Engineer: The target is a bacterial plasmid stabilization system protein.

Target sequence: MPQVRFAPAALRDLERLRDFLRPKNPAAAKRAAAAIIKAVQVLGQQPHIGRPVADLPEEFREWPIEFGDSGYVARYRYDANEDVIILGIRHQKEAGE

Starting minibinder sequence: QLMPDTLRRVQSGEISYAYLKRALARYERRLAALEAAGAPREEIDEARQLVNMTRFLIIILRMMGREGEPAQ

Analyst: All structures and binding effects here are predicted from modelled interfaces, not measured.

Engineer: Would I59K in the binder count as an affinity-maturing mutation?

Analyst: No, it sharply erodes predicted affinity. I59, in the binder's third helix, rests against target L11, L14 and E15, while the lysine candidate cannot be placed reliably on the target. Burying a charge beside two leucines probably costs more than pairing with E15 could repay.

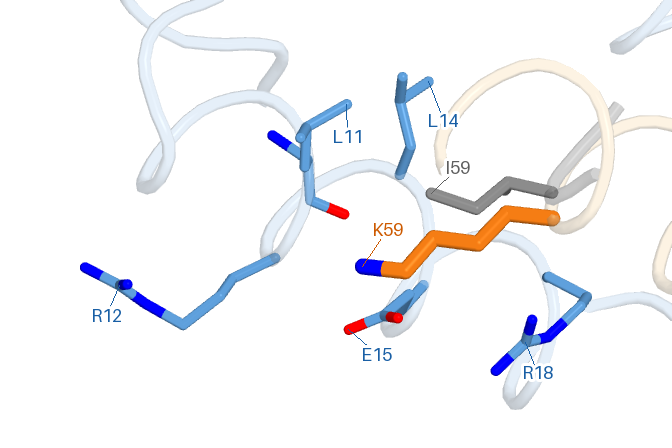
Binder I59K overlaid on the earlier pose, with the old side chain gray, the new one orange, and target residues including L11, L14 and E15 blue. Only one of the repeated predictions is pictured each time, with dashes for its possible hydrogen bonds; the text goes by what most predictions agree on, which may be fewer bonds.

Engineer: Up, down or flat: binding after Q1P?

Analyst: Flat, by prediction. The binder's N-terminal glutamine lies against target Q3, which proline only grazes. That contact seems to be worth little, and the starting design remains the baseline.

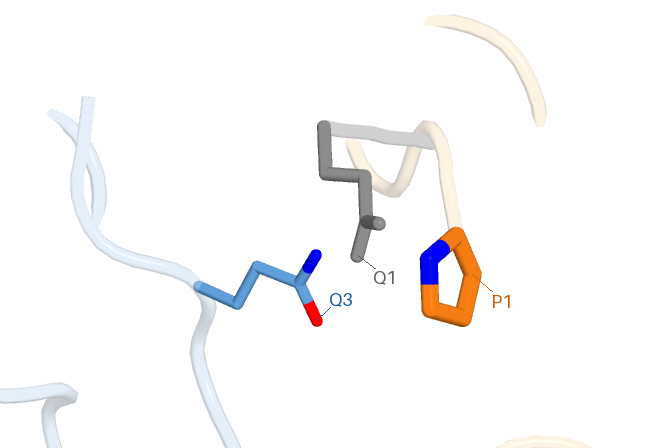
Binder Q1P beside target Q3, with the old binder overlaid on the new pose.

Engineer: How does Q11D+G65W affect recognition of the target?

Analyst: Predicted recognition suffers. In the binder's first helix, D11 keeps little of glutamine's contact with target I37. In the loop after the third helix, W65 gains a backbone hydrogen bond to target R22, but binder R62 comes near that like charge and stops packing against target R18. Either mutation could be responsible.

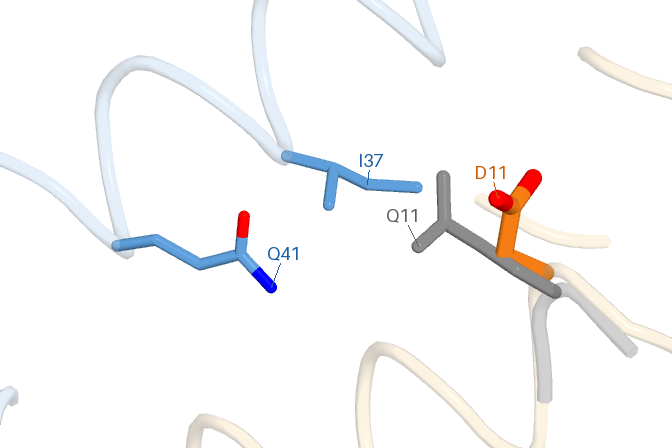
Binder Q11D with target I37 and Q41.

Engineer: Does Q11T+F56I strengthen the binder's hold?

Analyst: No, modelled binding gets far weaker. Binder T11 still meets target I37. The binder's F56 ring spans target F6, L14, I36 and V40, whereas isoleucine reaches F6, L11 and L14, and binder I60 also loses target A33 and I36. New contacts elsewhere do not compensate. Losing grip on that target helix is a plausible cause, though the two mutations are not separated.

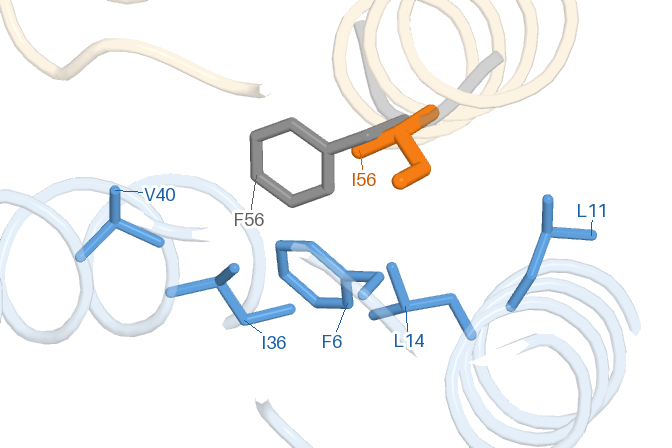
Binder F56I among target F6, L11, L14, I36 and V40.

Engineer: Would L7H+Q49I mature affinity?

Analyst: No, computed affinity falls. L7, in the binder's first helix, covers target I37, V40 and Q41, and the more polar histidine lets go of V40. In the third helix, I49 keeps target R5 and adds Q3. The lost hydrophobic contact may outweigh that gain, but I cannot assign the drop to one mutation.

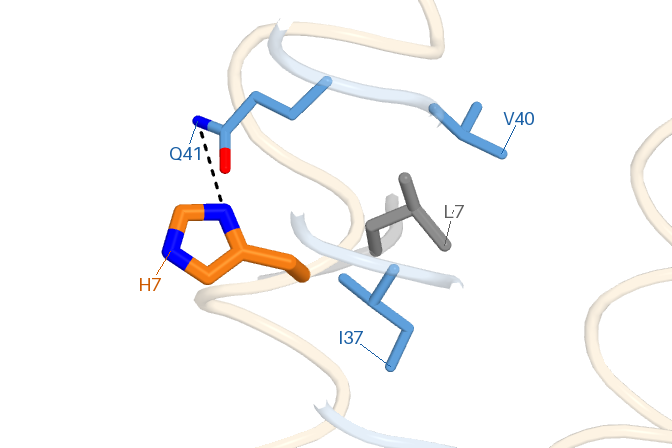
Binder L7H with target I37, V40 and Q41.

Engineer: Is binding up, down or flat after Q1K?

Analyst: Flat in the model. Lysine sits against target Q3 as glutamine does. A salt bridge appears between binder E67 and target R22 without evident benefit, so the baseline stays.

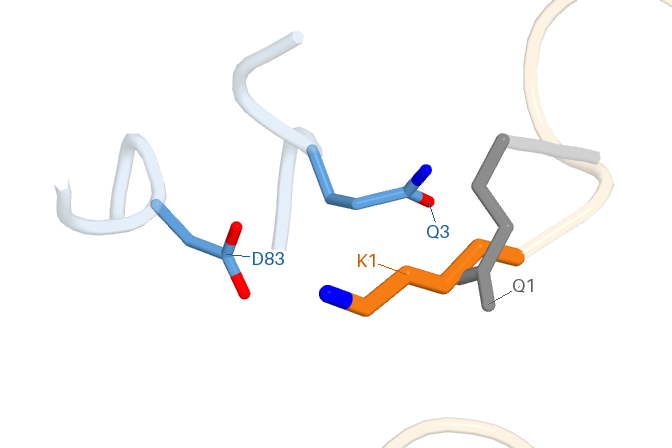
Binder Q1K with target Q3 and D83, the old binder overlaid on the new pose.

Engineer: What does M64Q do to recognition?

Analyst: Predicted recognition improves, and this candidate becomes the baseline. At the end of the binder's third helix, both side chains touch target A33. The only new contact is a distant backbone hydrogen bond between binder Q1 and target Q3, so the local contacts do not explain the gain. Perhaps a polar amide suits this edge of the interface better.

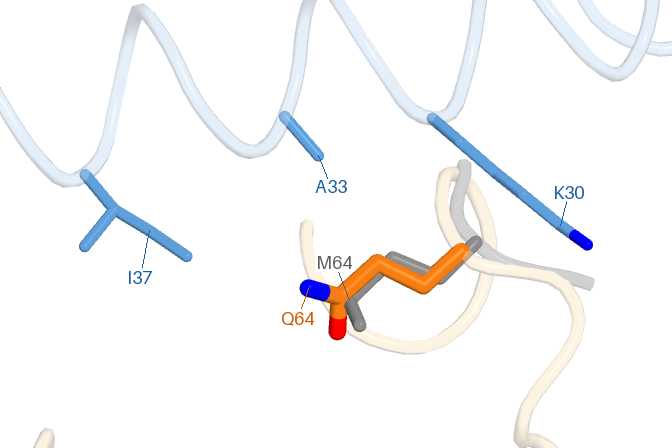
Binder M64Q with target K30, A33 and I37.

Engineer: With M64Q carried forward, does M3P+M63L tighten the hold?

Analyst: No, expected binding stays roughly where it is. Binder P3 gives up methionine's contact with target F6, which binder M53 picks up. Binder M63 reaches target L17, R18, A32, A33 and I36, while leucine keeps R18 and A33 and adds A29. These replacement contacts may offset the losses. Neither mutation is kept.

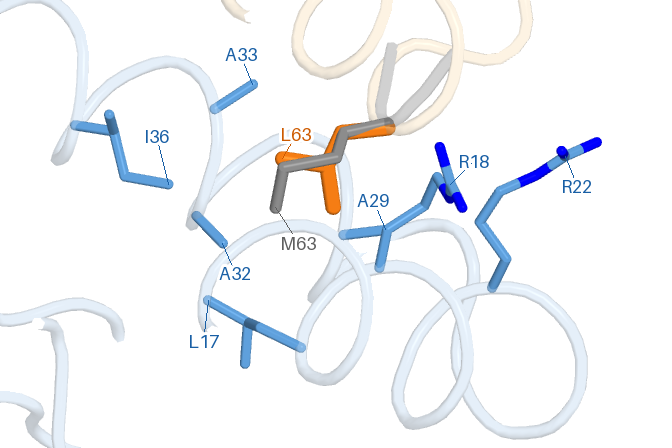
Binder M63L with target L17, R18, A29, A32, A33 and I36.

Engineer: Is G65P an affinity-maturing change?

Analyst: No, predicted affinity drops steeply. Binder G65 only brushes target R22, and proline makes no lasting contact, so little direct interaction is lost. Glycine can adopt backbone angles that help end a helix, and proline's ring may prevent such a turn. Binder R62 also swaps one like-charged neighbour, target R18, for R22.

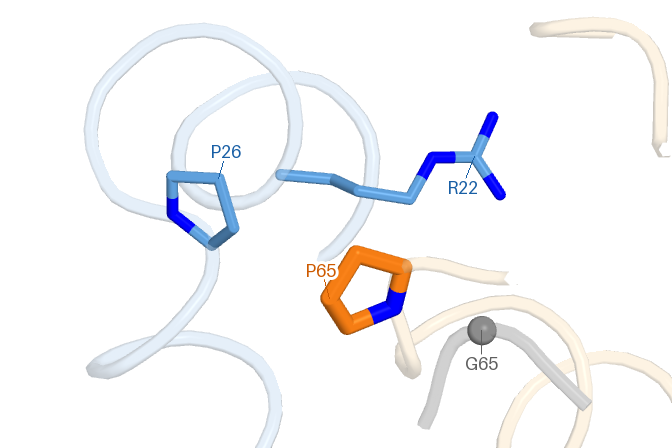
Binder G65P with target R22 and P26.

Engineer: Up, down or flat with Q64W?

Analyst: Down, as modelled. Tryptophan keeps glutamine's contact with target A33 and adds K30 and I37, so touching more of the target is not enough. Glutamine outranks both methionine and tryptophan here, which suggests a preference for a modest polar side chain.

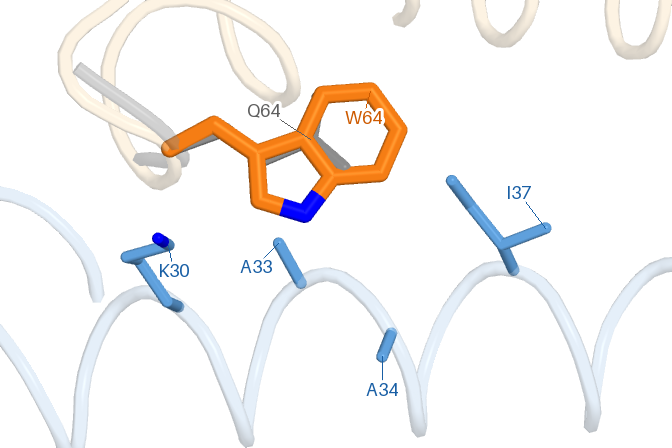
Binder Q64W with target K30, A33, A34 and I37.

Engineer: How well does the binder recognise the target with L7Y+F56D?

Analyst: Far less well, by prediction. In the baseline, binder L7 meets target I37, and binder F56 nestles against target F6, L14 and I36. The candidate has no dependable bound arrangement to inspect. Aspartate would put a charge in a hydrophobic patch, a likely penalty, although the bulkier tyrosine may contribute.

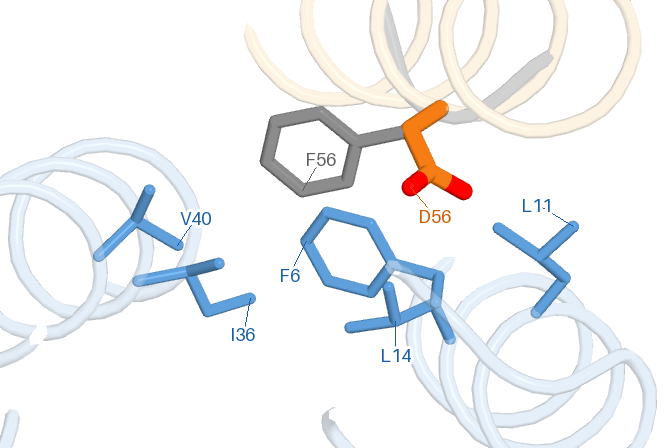
Binder F56D overlaid on the earlier pose, with target F6, L11, L14, I36 and V40.

Engineer: Does G65Y strengthen binding?

Analyst: No, computed binding weakens. Where glycine skims target R22, tyrosine finds no stable partner on the target. With proline also unfavorable, I infer that this loop position benefits from glycine's small size or backbone freedom.

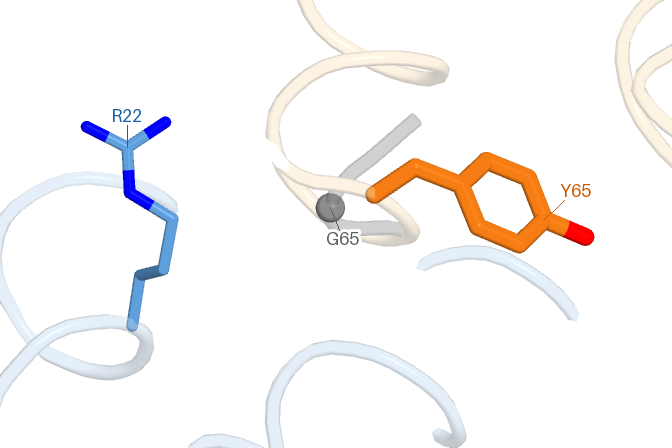
Binder G65Y with target R22.

Engineer: Would R55L+G65Q count as affinity maturation?

Analyst: No, it erodes predicted affinity badly. In the binder's third helix, L55 contacts target L11 as arginine does, and binder Q65 is as marginal to target R22 as glycine. Binder R62 moves near the positive R22, but the contacts hardly explain so large a drop. Losing glycine fits the earlier pattern, while the share due to R55L is unknown.

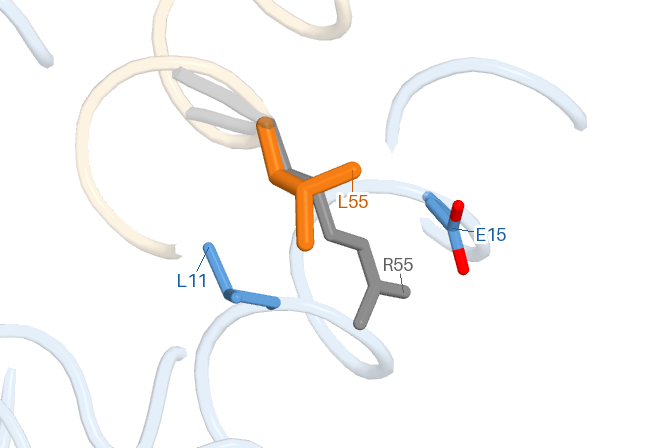
Binder R55L with target L11 and E15.

Engineer: Which way does binding go after F56L?

Analyst: Down, in the prediction. Leucine keeps target F6 and gains L11 but loses L14 and I36. Binder N52 also loses its hydrogen bond to the backbone of target F6. Hydrophobicity alone seems insufficient, and the aromatic ring's reach probably lets it bridge the two target helices.

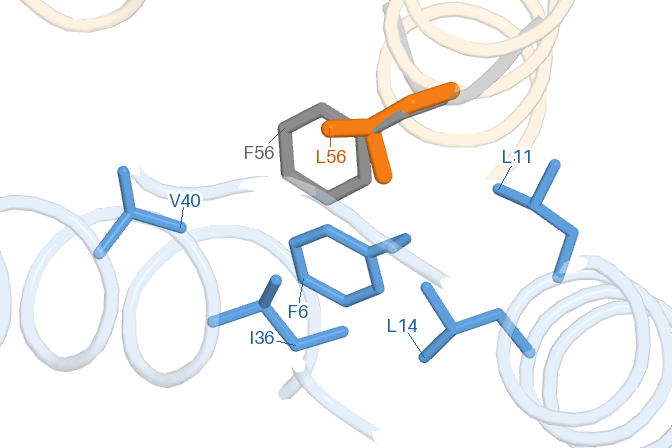
Binder F56L among target F6, L11, L14, I36 and V40.

Engineer: What is the effect of Q11D alone on recognition?

Analyst: Modelled recognition suffers. Binder Q11 leans on target I37, whereas aspartate holds no consistent contact. Being shorter and charged, it is probably a poor cover for isoleucine. This mutation could therefore account for some of the loss with Q11D+G65W.

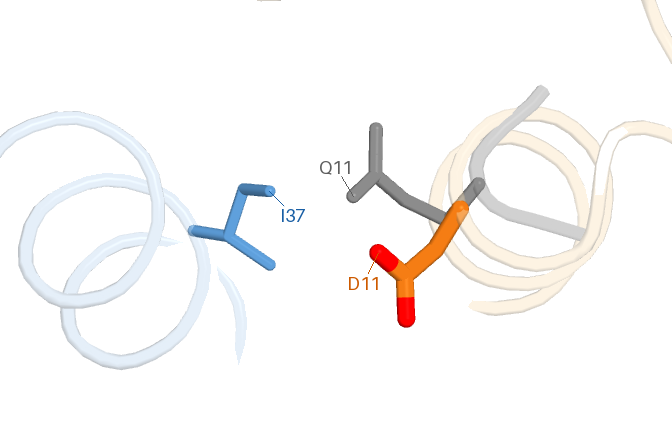
Binder Q11D with target I37.

Engineer: Does I59V give a firmer hold?

Analyst: No, binding is predicted to weaken. Valine, one carbon smaller, keeps target L14 and E15 but no longer reaches L11. Together with the lysine candidate, this suggests the site needs both nonpolar character and enough volume.

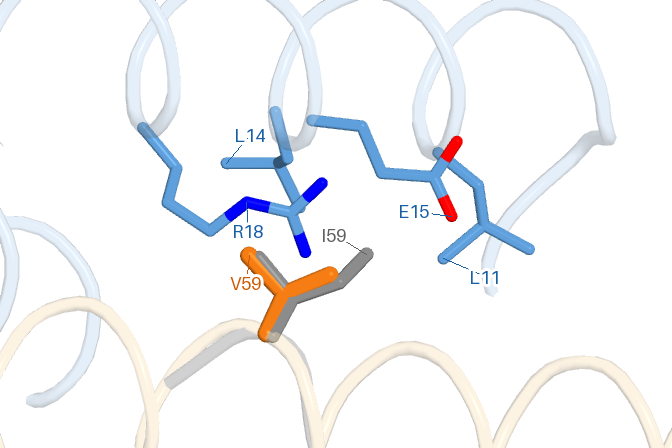
Binder I59V with target L11, L14, E15 and R18.

Engineer: Would Q1S+P4L mature affinity?

Analyst: Yes, predicted affinity rises, and both mutations join the baseline. Binder S1 rests against target Q3 in place of glutamine's backbone hydrogen bond. In the first helix, P4 scarcely reaches target Q3, but leucine settles against target V40, Q41 and G44, and binder M3 gains target V4. The broader packing is a plausible explanation, since other changes at position 1 are neutral, but neither mutation is assessed alone.

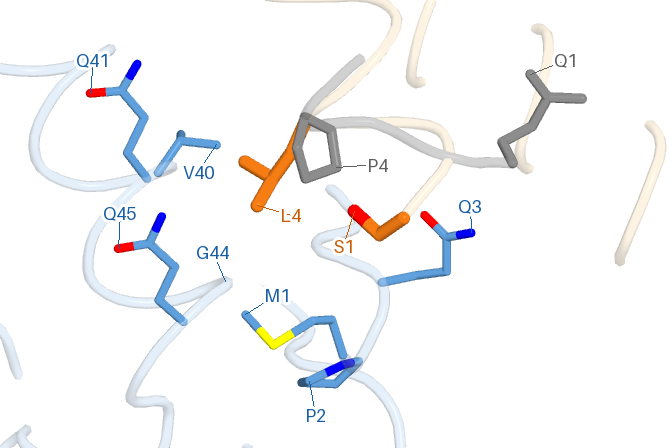
Binder Q1S+P4L with target residues including Q3, V40, Q41 and G44.

Engineer: Which candidate is best overall?

Analyst: The one carrying Q1S+P4L+M64Q, which has a confidently modelled interface and is predicted to bind far better than the start.

Its sequence: SLMLDTLRRVQSGEISYAYLKRALARYERRLAALEAAGAPREEIDEARQLVNMTRFLIIILRMQGREGEPAQ

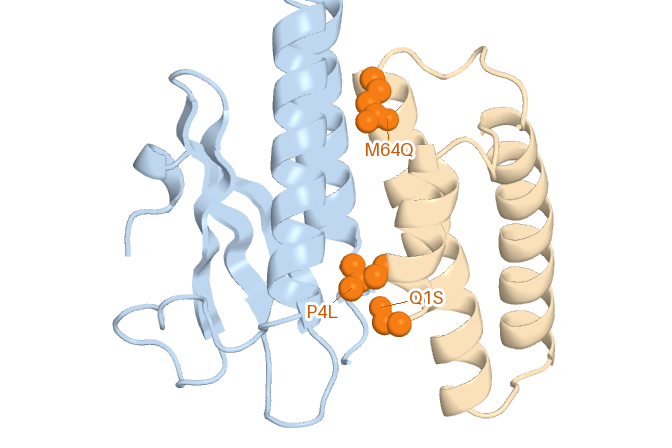
The final complex, with the target pale blue, the binder pale orange and the side chains changed by Q1S+P4L+M64Q as orange spheres.

Engineer: What does this target want from a binder?

Analyst: The predictions favor well-fitted hydrophobic side chains along the binder's third helix: aromatic F56 spanning target F6, L14, I36 and V40, and I59 covering target L11 and L14. Binder I60 and M63 extend that surface over target A33 and I36, while binder N52 hydrogen-bonds to the backbone of target F6.

On the binder's first helix, they favor the design with leucines at 4 and 7 and glutamine at 11, lying along the target helix from I37 to G44. At the end of the third helix they prefer polar Q64 followed by glycine, while position 1 tolerates several residues.

They argue against charges in the hydrophobic patch, smaller side chains at binder positions 56 and 59, aspartate at 11, tryptophan at 64 and replacing G65. Extra contacts alone are a poor guide: the salt bridge from binder E67 to target R22 appears in several candidates, and none of them is predicted to bind better than its baseline.